User: A tryptophan sits in a loop between two strands of this target, a Surface layer protein A domain-containing protein from Lactobacillus. What does that site want from a 66-residue minibinder?

Target: MRRKAKGLISLAAAMSVFAVFANLNEQKADAAFVSRQATCTWKSRANITTGWFTLHGKGYSYPNSGKVTSAWITSGSAMFNTIVNKKHWTYKTPRGMHLMGQATDKCAVGTQWAYVPISSDTRTVGVQF

Starting binder: SMSLEEHYAVLFLIKKALDSSPSPRVKELVAQLIDRYKEYISLGGPDEDLEEEIFDLMDQIREELQ

Folding the sequences together gives this model.
Amino acid sequence: MRRKAKGLISLAAAMSVFAVFANLNEQKADAAFVSRQATCTWKSRANITTGWFTLHGKGYSYPNSGKVTSAWITSGSAMFNTIVNKKHWTYKTPRGMHLMGQATDKCAVGTQWAYVPISSDTRTVGVQF
Amino acid sequence: SMSLEEHYAVLFLIKKALDSSPSPRVKELVAQLIDRYKEYISLGGPDEDLEEEIFDLMDQIREELQ
């Protein structure tokens, strides 16, 4: 079975993340709410941005623990480029939680009769909580 | 190397030619243009000979579309 780039996130790990988040919500007397982001860009050979996406996250970050409470991706592209297959996921780390984002910049020419693919490139970014 | 405007000119010409119910000759020229352009964007640096070939194909396509 093939997994995504960090694709070892299992159903059990996802359930563990939810359980940890619920416990942190109930027991916190003091929380460090943070917003973090990472942006990936695609450039043509003329060094012009053809597309971008930004991975956004909000959560808690402490010296030896952390949790992502929300995440989303924003994106944009130049003409003939479309940002597709946008996804995000998390995994636990020794110090907290890593948030990953991935997207694909597809360059193509759409005509009334056909779709002419030109190039496609997939990139991944990460943010630590 | 090709400018941003030249890159867009390639893509717009491919679209225009294929949207125009192209003749067999235009289809062949467009196929060559797509092939040469895909090779050009895959290279690590500028290639003046390939640029000239691309521009020559574009001129031929434009003339056929007149």

Reply: The site combines hydrophobic strand residues with loops bearing that tryptophan, a phenylalanine and an arginine. All structures and outcomes here are computed, with no experimental confirmation.

User: The binder's loop residue Ser21 has no steady contact with the target. After S21P, how well is the design expected to bind?

Reply: Probably far better than before. Pro21 rests against target Trp113. Binder Leu18 trades packing against target Thr111 for a backbone hydrogen bond to it and reaches target Ala114, while binder Asp19 loses some contacts. Proline may hold the loop in a useful shape. S21P is carried forward.

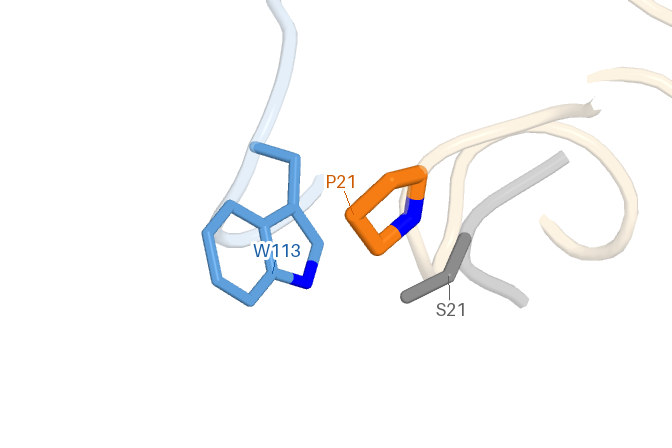
S21P beside target Trp113, with the old side chain gray, the new one orange and target residues blue. Only one of the repeated predictions is pictured each time, with dashes for its possible hydrogen bonds; only those that persist from model to model count as bonds in the text.

User: Leu18, in the binder's first helix, now meets target Thr111 and Ala114. Is the L18V design a poorer binder than the best design so far?

Reply: Yes, it is predicted to be far poorer, with no reliable placement on the target. Valine is shorter and less suited to a helix, and either could matter.

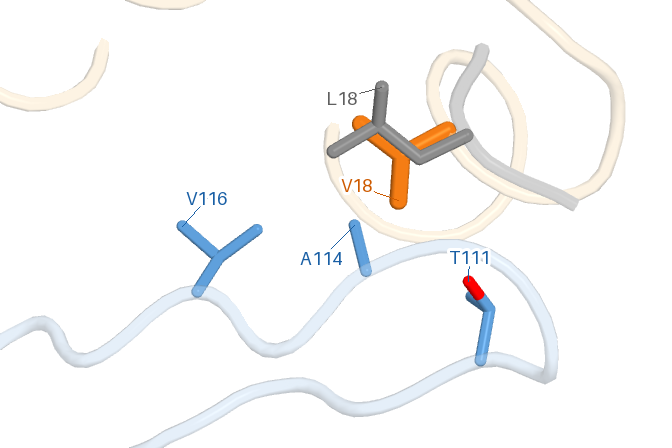
L18V with target Thr111, Ala114 and Val116.

User: Leu4, early in that helix, lies against target Ile48. Is binding worse after L4E?

Reply: No, it is predicted to be better, and L4E is kept. Glu4 still touches Ile48, so the contacts don't explain the gain. Glutamate may suit the positive end of the helix dipole.

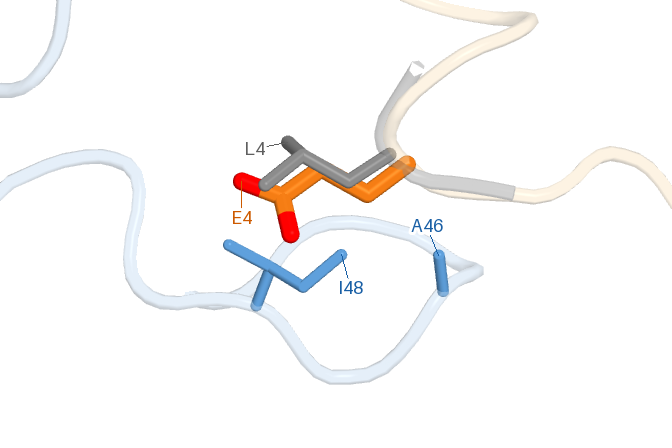
L4E with target Ala46 and Ile48.

User: Leu11, in the first helix, nestles among target Phe80, Val109 and Ile118. Is L11Y enhancing, neutral or detrimental for predicted affinity?

Reply: Strongly detrimental. No dependable complex emerges, perhaps because tyrosine is too large and polar for this hydrophobic space.

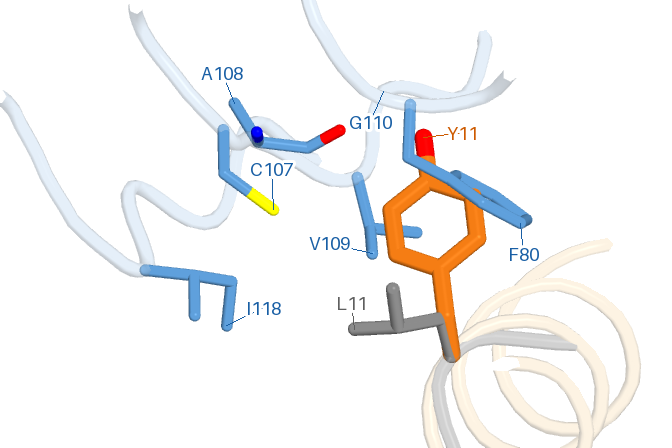
L11Y overlaid on the earlier pose, with target Phe80, Val109 and Ile118.

User: The binder's loop residue Leu43 only grazes target Arg45. Does L43A hurt or help?

Reply: Neither, by prediction, so Leu43 stays. Alanine also grazes Arg45, suggesting the larger side chain adds little. Binder Asp19 loses a backbone hydrogen bond to target Trp113 without evident cost.

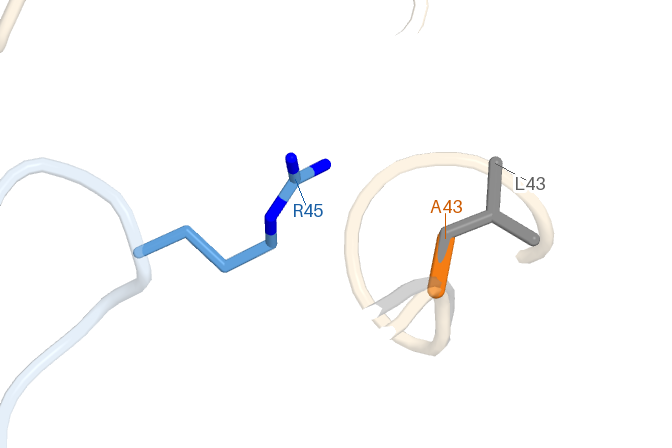
L43A with target Arg45.

User: Tyr37, in the second helix, leans on target Ile118. True or false: Y37I would favor binding.

Reply: False; it is predicted to weaken binding. Ile37 hardly reaches Ile118, and binder Leu11 and Ile41 lose touch with it. Binder His7 gains target Ala46 and Ile48, and Leu11 gains target Cys107, but covering Ile118 seems to matter more.

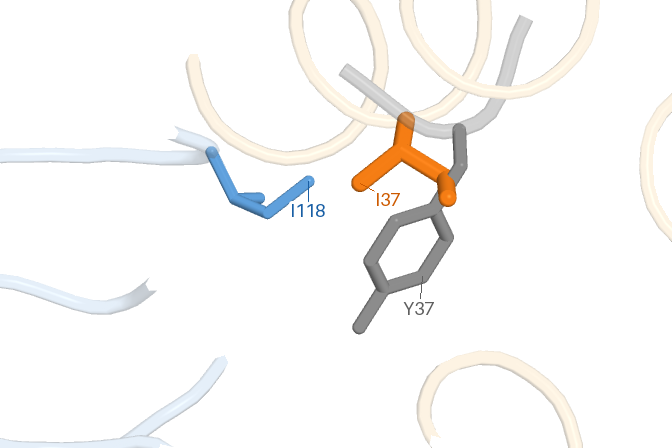
Y37I with target Ile118.

User: Binder Leu18 meets target Thr111 and Ala114, and Pro21 meets target Trp113. How well does a design with both L18Y and P21M bind?

Reply: Probably far less well. It finds no convincing position on the target. Crowding or a looser loop could be responsible, but this design cannot separate the two replacements.

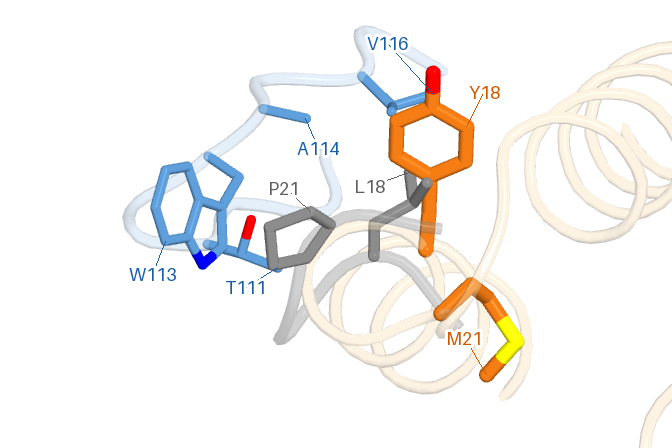
L18Y and P21M overlaid on the earlier pose, with target Thr111, Trp113 and Ala114.

User: Ile14, in the first helix, touches target Val109. Does I14L make a poorer binder?

Reply: No, an equivalent one is predicted. Leucine keeps that contact, plausibly because it offers the same hydrophobic bulk. Ile14 is retained.

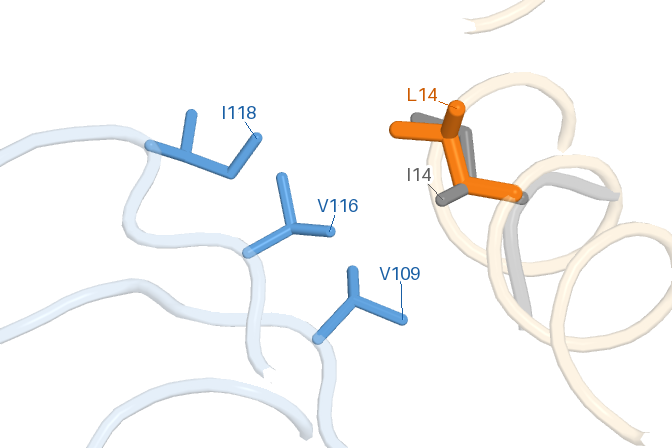
I14L with target Val109, Val116 and Ile118.

User: Lys38, in the second helix, brushes target Pro117 and Ile118. Is binding worse after K38Y?

Reply: Yes, it is predicted to be much worse, and the binder's placement becomes uncertain. Such light contacts hardly explain this, though a stiff ring may not fit where flexible lysine does.

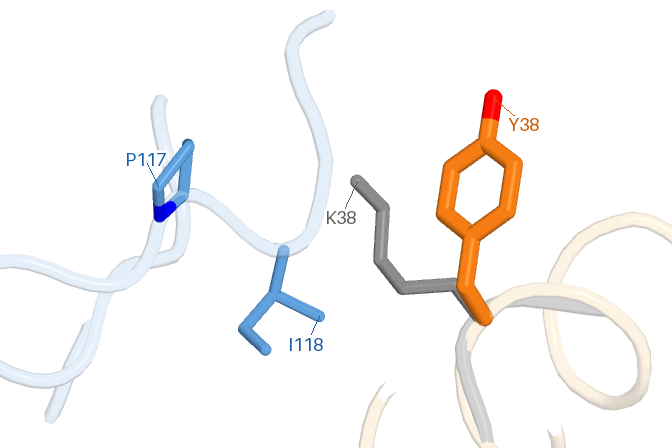
K38Y overlaid on the earlier pose, with target Pro117 and Ile118.

User: Returning to binder Leu18, against target Thr111 and Ala114, how would you classify L18R?

Reply: Strongly detrimental to predicted affinity, with no trustworthy bound arrangement. Arginine is long and charged, and since small, nonpolar valine also fares badly, the position probably needs leucine's shape as well as its hydrophobicity.

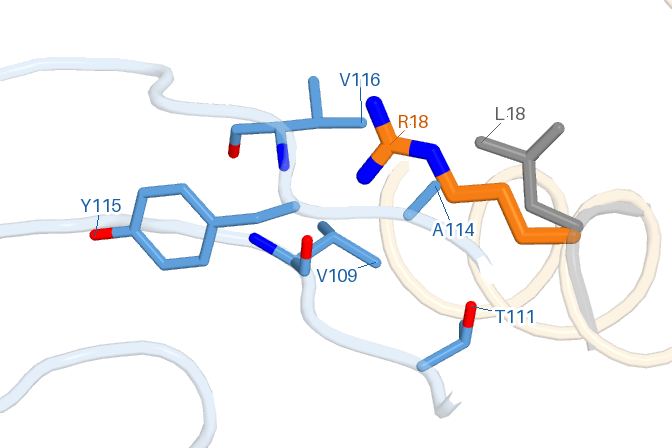
L18R overlaid on the earlier pose, with target Thr111, Ala114 and Val116.

User: Binder Pro21 rests on target Trp113. Does P21M alone hurt or help?

Reply: It hurts predicted binding. Methionine still touches Trp113, but binder Leu18 and Asp19 lose their backbone hydrogen bonds, and Leu18 leaves target Ala114. Both settle against target Thr111, with Asp19 bonding to the backbone of target Gln112, much as in the starting design. Proline's value may therefore lie in positioning its neighbors.

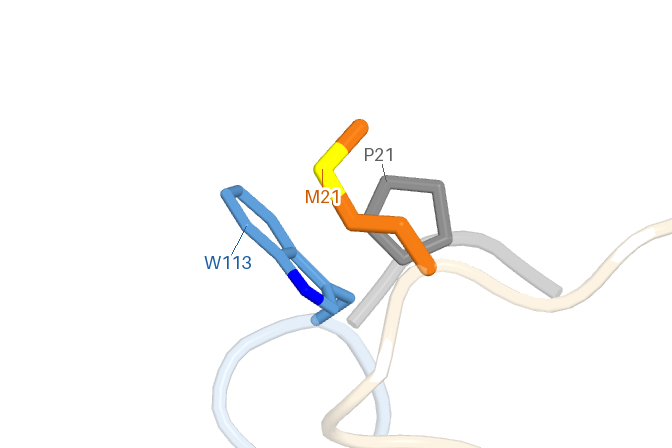
P21M with target Trp113, the old binder overlaid on the new pose.

User: Ile34, in the second helix, contacts target Val116, and the backbone of binder loop residue Gly45 hydrogen-bonds to target Arg45. True or false: I34V with G45E would favor binding.

Reply: True, by prediction, and this becomes the best design so far. Both contacts persist, while binder Ile41 leaves target Ile118, so the contacts offer no clear explanation. Glutamate may complement the arginine's charge, but neither replacement can be credited alone.

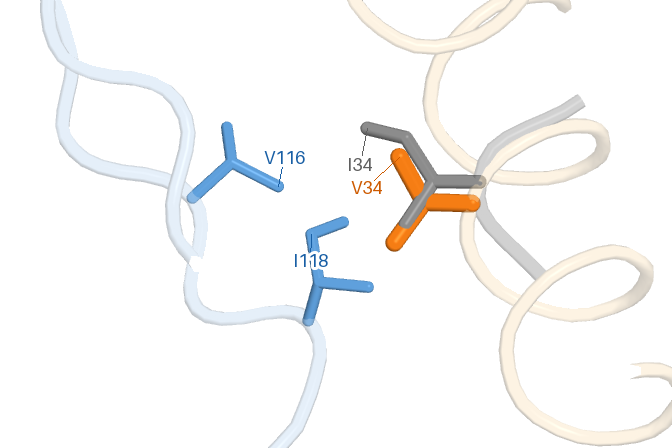
I34V with target Val116 and Ile118.

User: With binder Pro21 still against target Trp113, how well does the design bind after P21I?

Reply: Probably far less well, and no reliable complex is modelled. Isoleucine is hydrophobic but lacks proline's backbone constraint, which again points to loop shape.

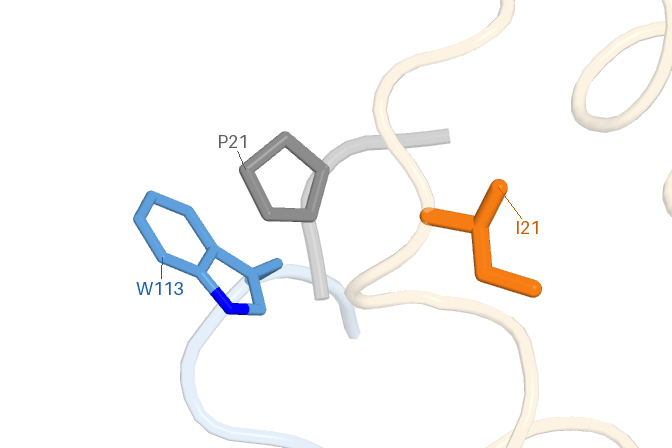
P21I overlaid on the earlier pose, with target Trp113.

User: Binder Val34 sits against target Val116. Is the V34S design poorer than the best design so far?

Reply: No, it is expected to bind about equally, and Val34 stays. Serine only skims target Val116 and Ile118. Binder Ile14, Lys15 and Leu18 gain contacts with target Val116, Phe80 and Thr111 respectively, which may compensate.

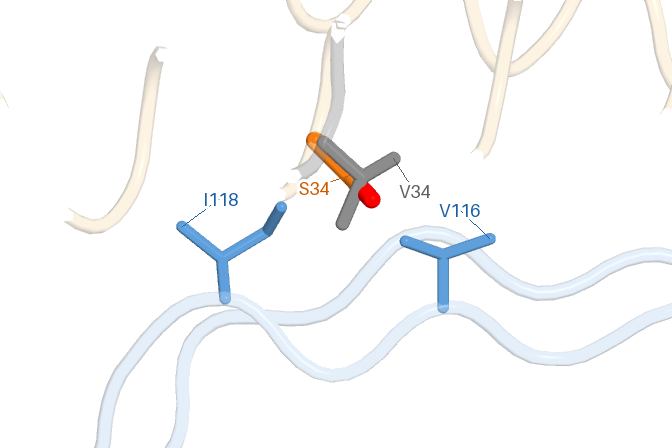
V34S with target Val116 and Ile118.

User: His7, in the first helix, grazes target Ala46. Tyr40, in the second, lies against target Arg45 and makes a backbone hydrogen bond to it. Is binding worse after H7K with Y40Q?

Reply: Yes, far worse in the prediction. Lys7 only brushes Arg45 and Gln40 has no lasting contact, although binder Lys38 gains a hydrogen bond to the backbone of target Pro117. Losing the ring, bringing positive charge near arginine, or both could be the cause.

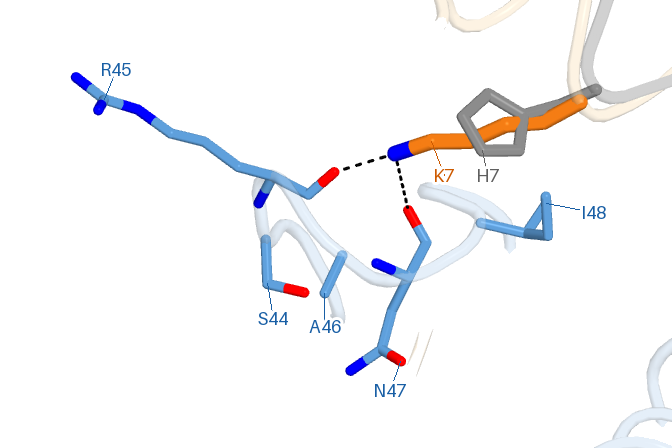
H7K with target Arg45, Ala46 and Ile48.

User: Binder Glu45 bonds through its backbone to target Arg45. Is E45N enhancing, neutral or detrimental?

Reply: Neutral for predicted affinity, so Glu45 remains. Asparagine makes no steady contact, which suggests that neither the bond nor the negative charge is essential here.

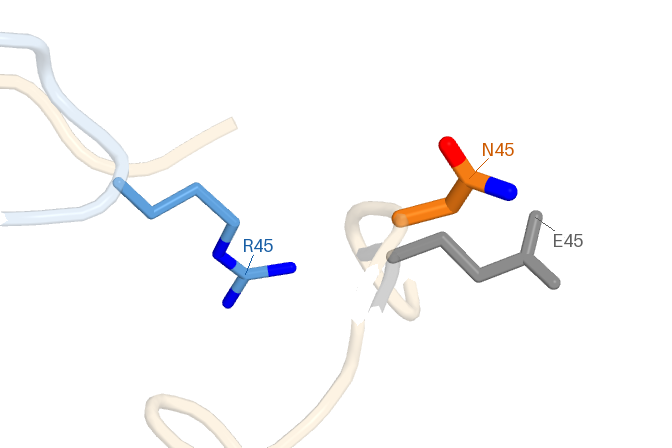
E45N with target Arg45.

User: In the first helix, Glu4 touches target Ile48, and Phe12 covers target Met79 and Phe80. Does E4I with F12A hurt or help?

Reply: The pair hurts predicted binding. Ile4 keeps the Ile48 contact, while Ala12 scarcely reaches Phe80 and loses Met79. Lost aromatic packing is a plausible cause, but removing glutamate may also contribute.

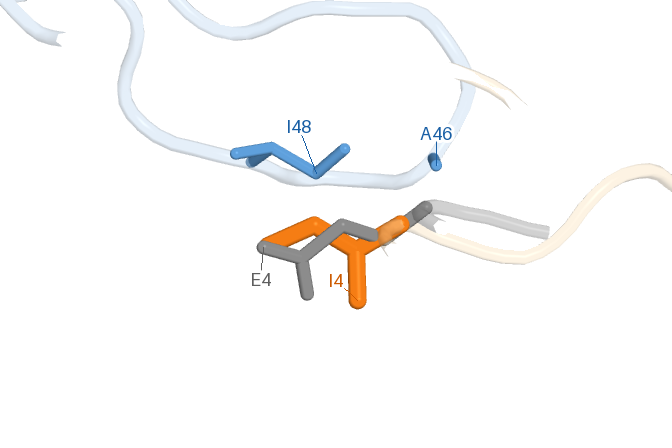
E4I with target Ala46 and Ile48.

User: Binder Ile14 lies against target Val109. True or false: I14Y would favor binding.

Reply: False; it is predicted to disfavor binding greatly, leaving no credible placement. Since leucine is tolerated, tyrosine's bulk or hydroxyl is the likely problem.

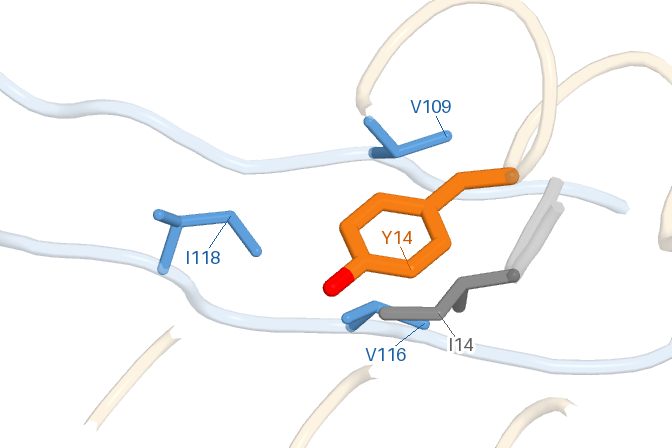
I14Y with target Val109, Val116 and Ile118.

User: Binder Lys38 now rests against target Ile118. How well does the design bind after K38I?

Reply: Probably far less well, with no settled position on the target. As with tyrosine, a more hydrophobic residue substitutes poorly, so lysine's flexibility or charge may matter.

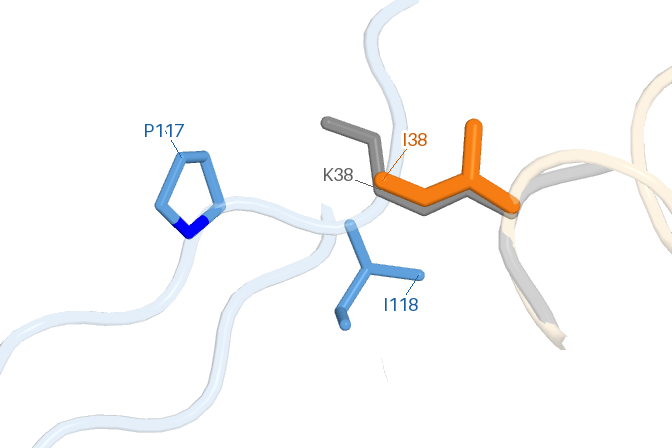
K38I overlaid on the earlier pose, with target Pro117 and Ile118.

User: Which design ranks best overall?

Reply: The one carrying L4E, S21P, I34V and G45E, which is predicted to bind far better than the start, with a confidently modelled interface.

Its sequence: SMSEEEHYAVLFLIKKALDSPPSPRVKELVAQLVDRYKEYISLGEPDEDLEEEIFDLMDQIREELQ

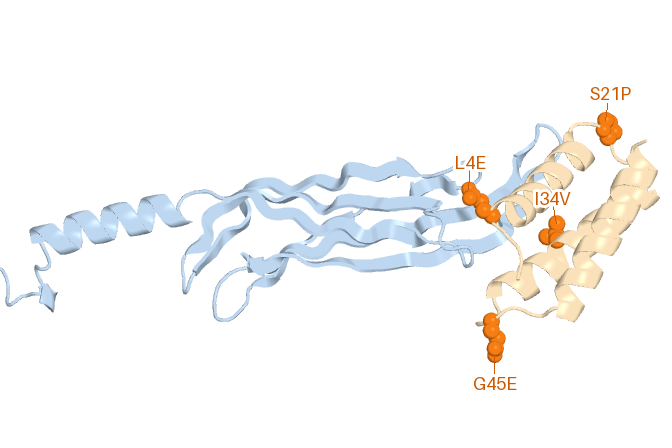
The final complex, with the target pale blue, the binder pale orange and side chains that differ from the start as orange spheres.

User: So what does this target want from a binder?

Reply: The predictions favor medium-sized aliphatic side chains at binder positions 11, 14 and 18, covering target Phe80, Val109, Ala114 and Ile118. Leucine suits all three, and isoleucine serves equally at 14. They also favor proline at 21, beside target Trp113, and glutamate over leucine at 4.

Around that core, the best design places aromatic rings: Tyr8 and Phe12 on target Phe80, Tyr37 on target Ile118, and Tyr40 on target Arg45. Of these, only Tyr37 is tested alone. Lysine is preferred at binder position 38, whereas 34, 43 and 45 tolerate smaller side chains.

In the binder, the predictions argue against tyrosine at 11, 14 or 38, valine or arginine at 18, isoleucine at 37 or 38, and giving up Pro21, even for another hydrophobic residue.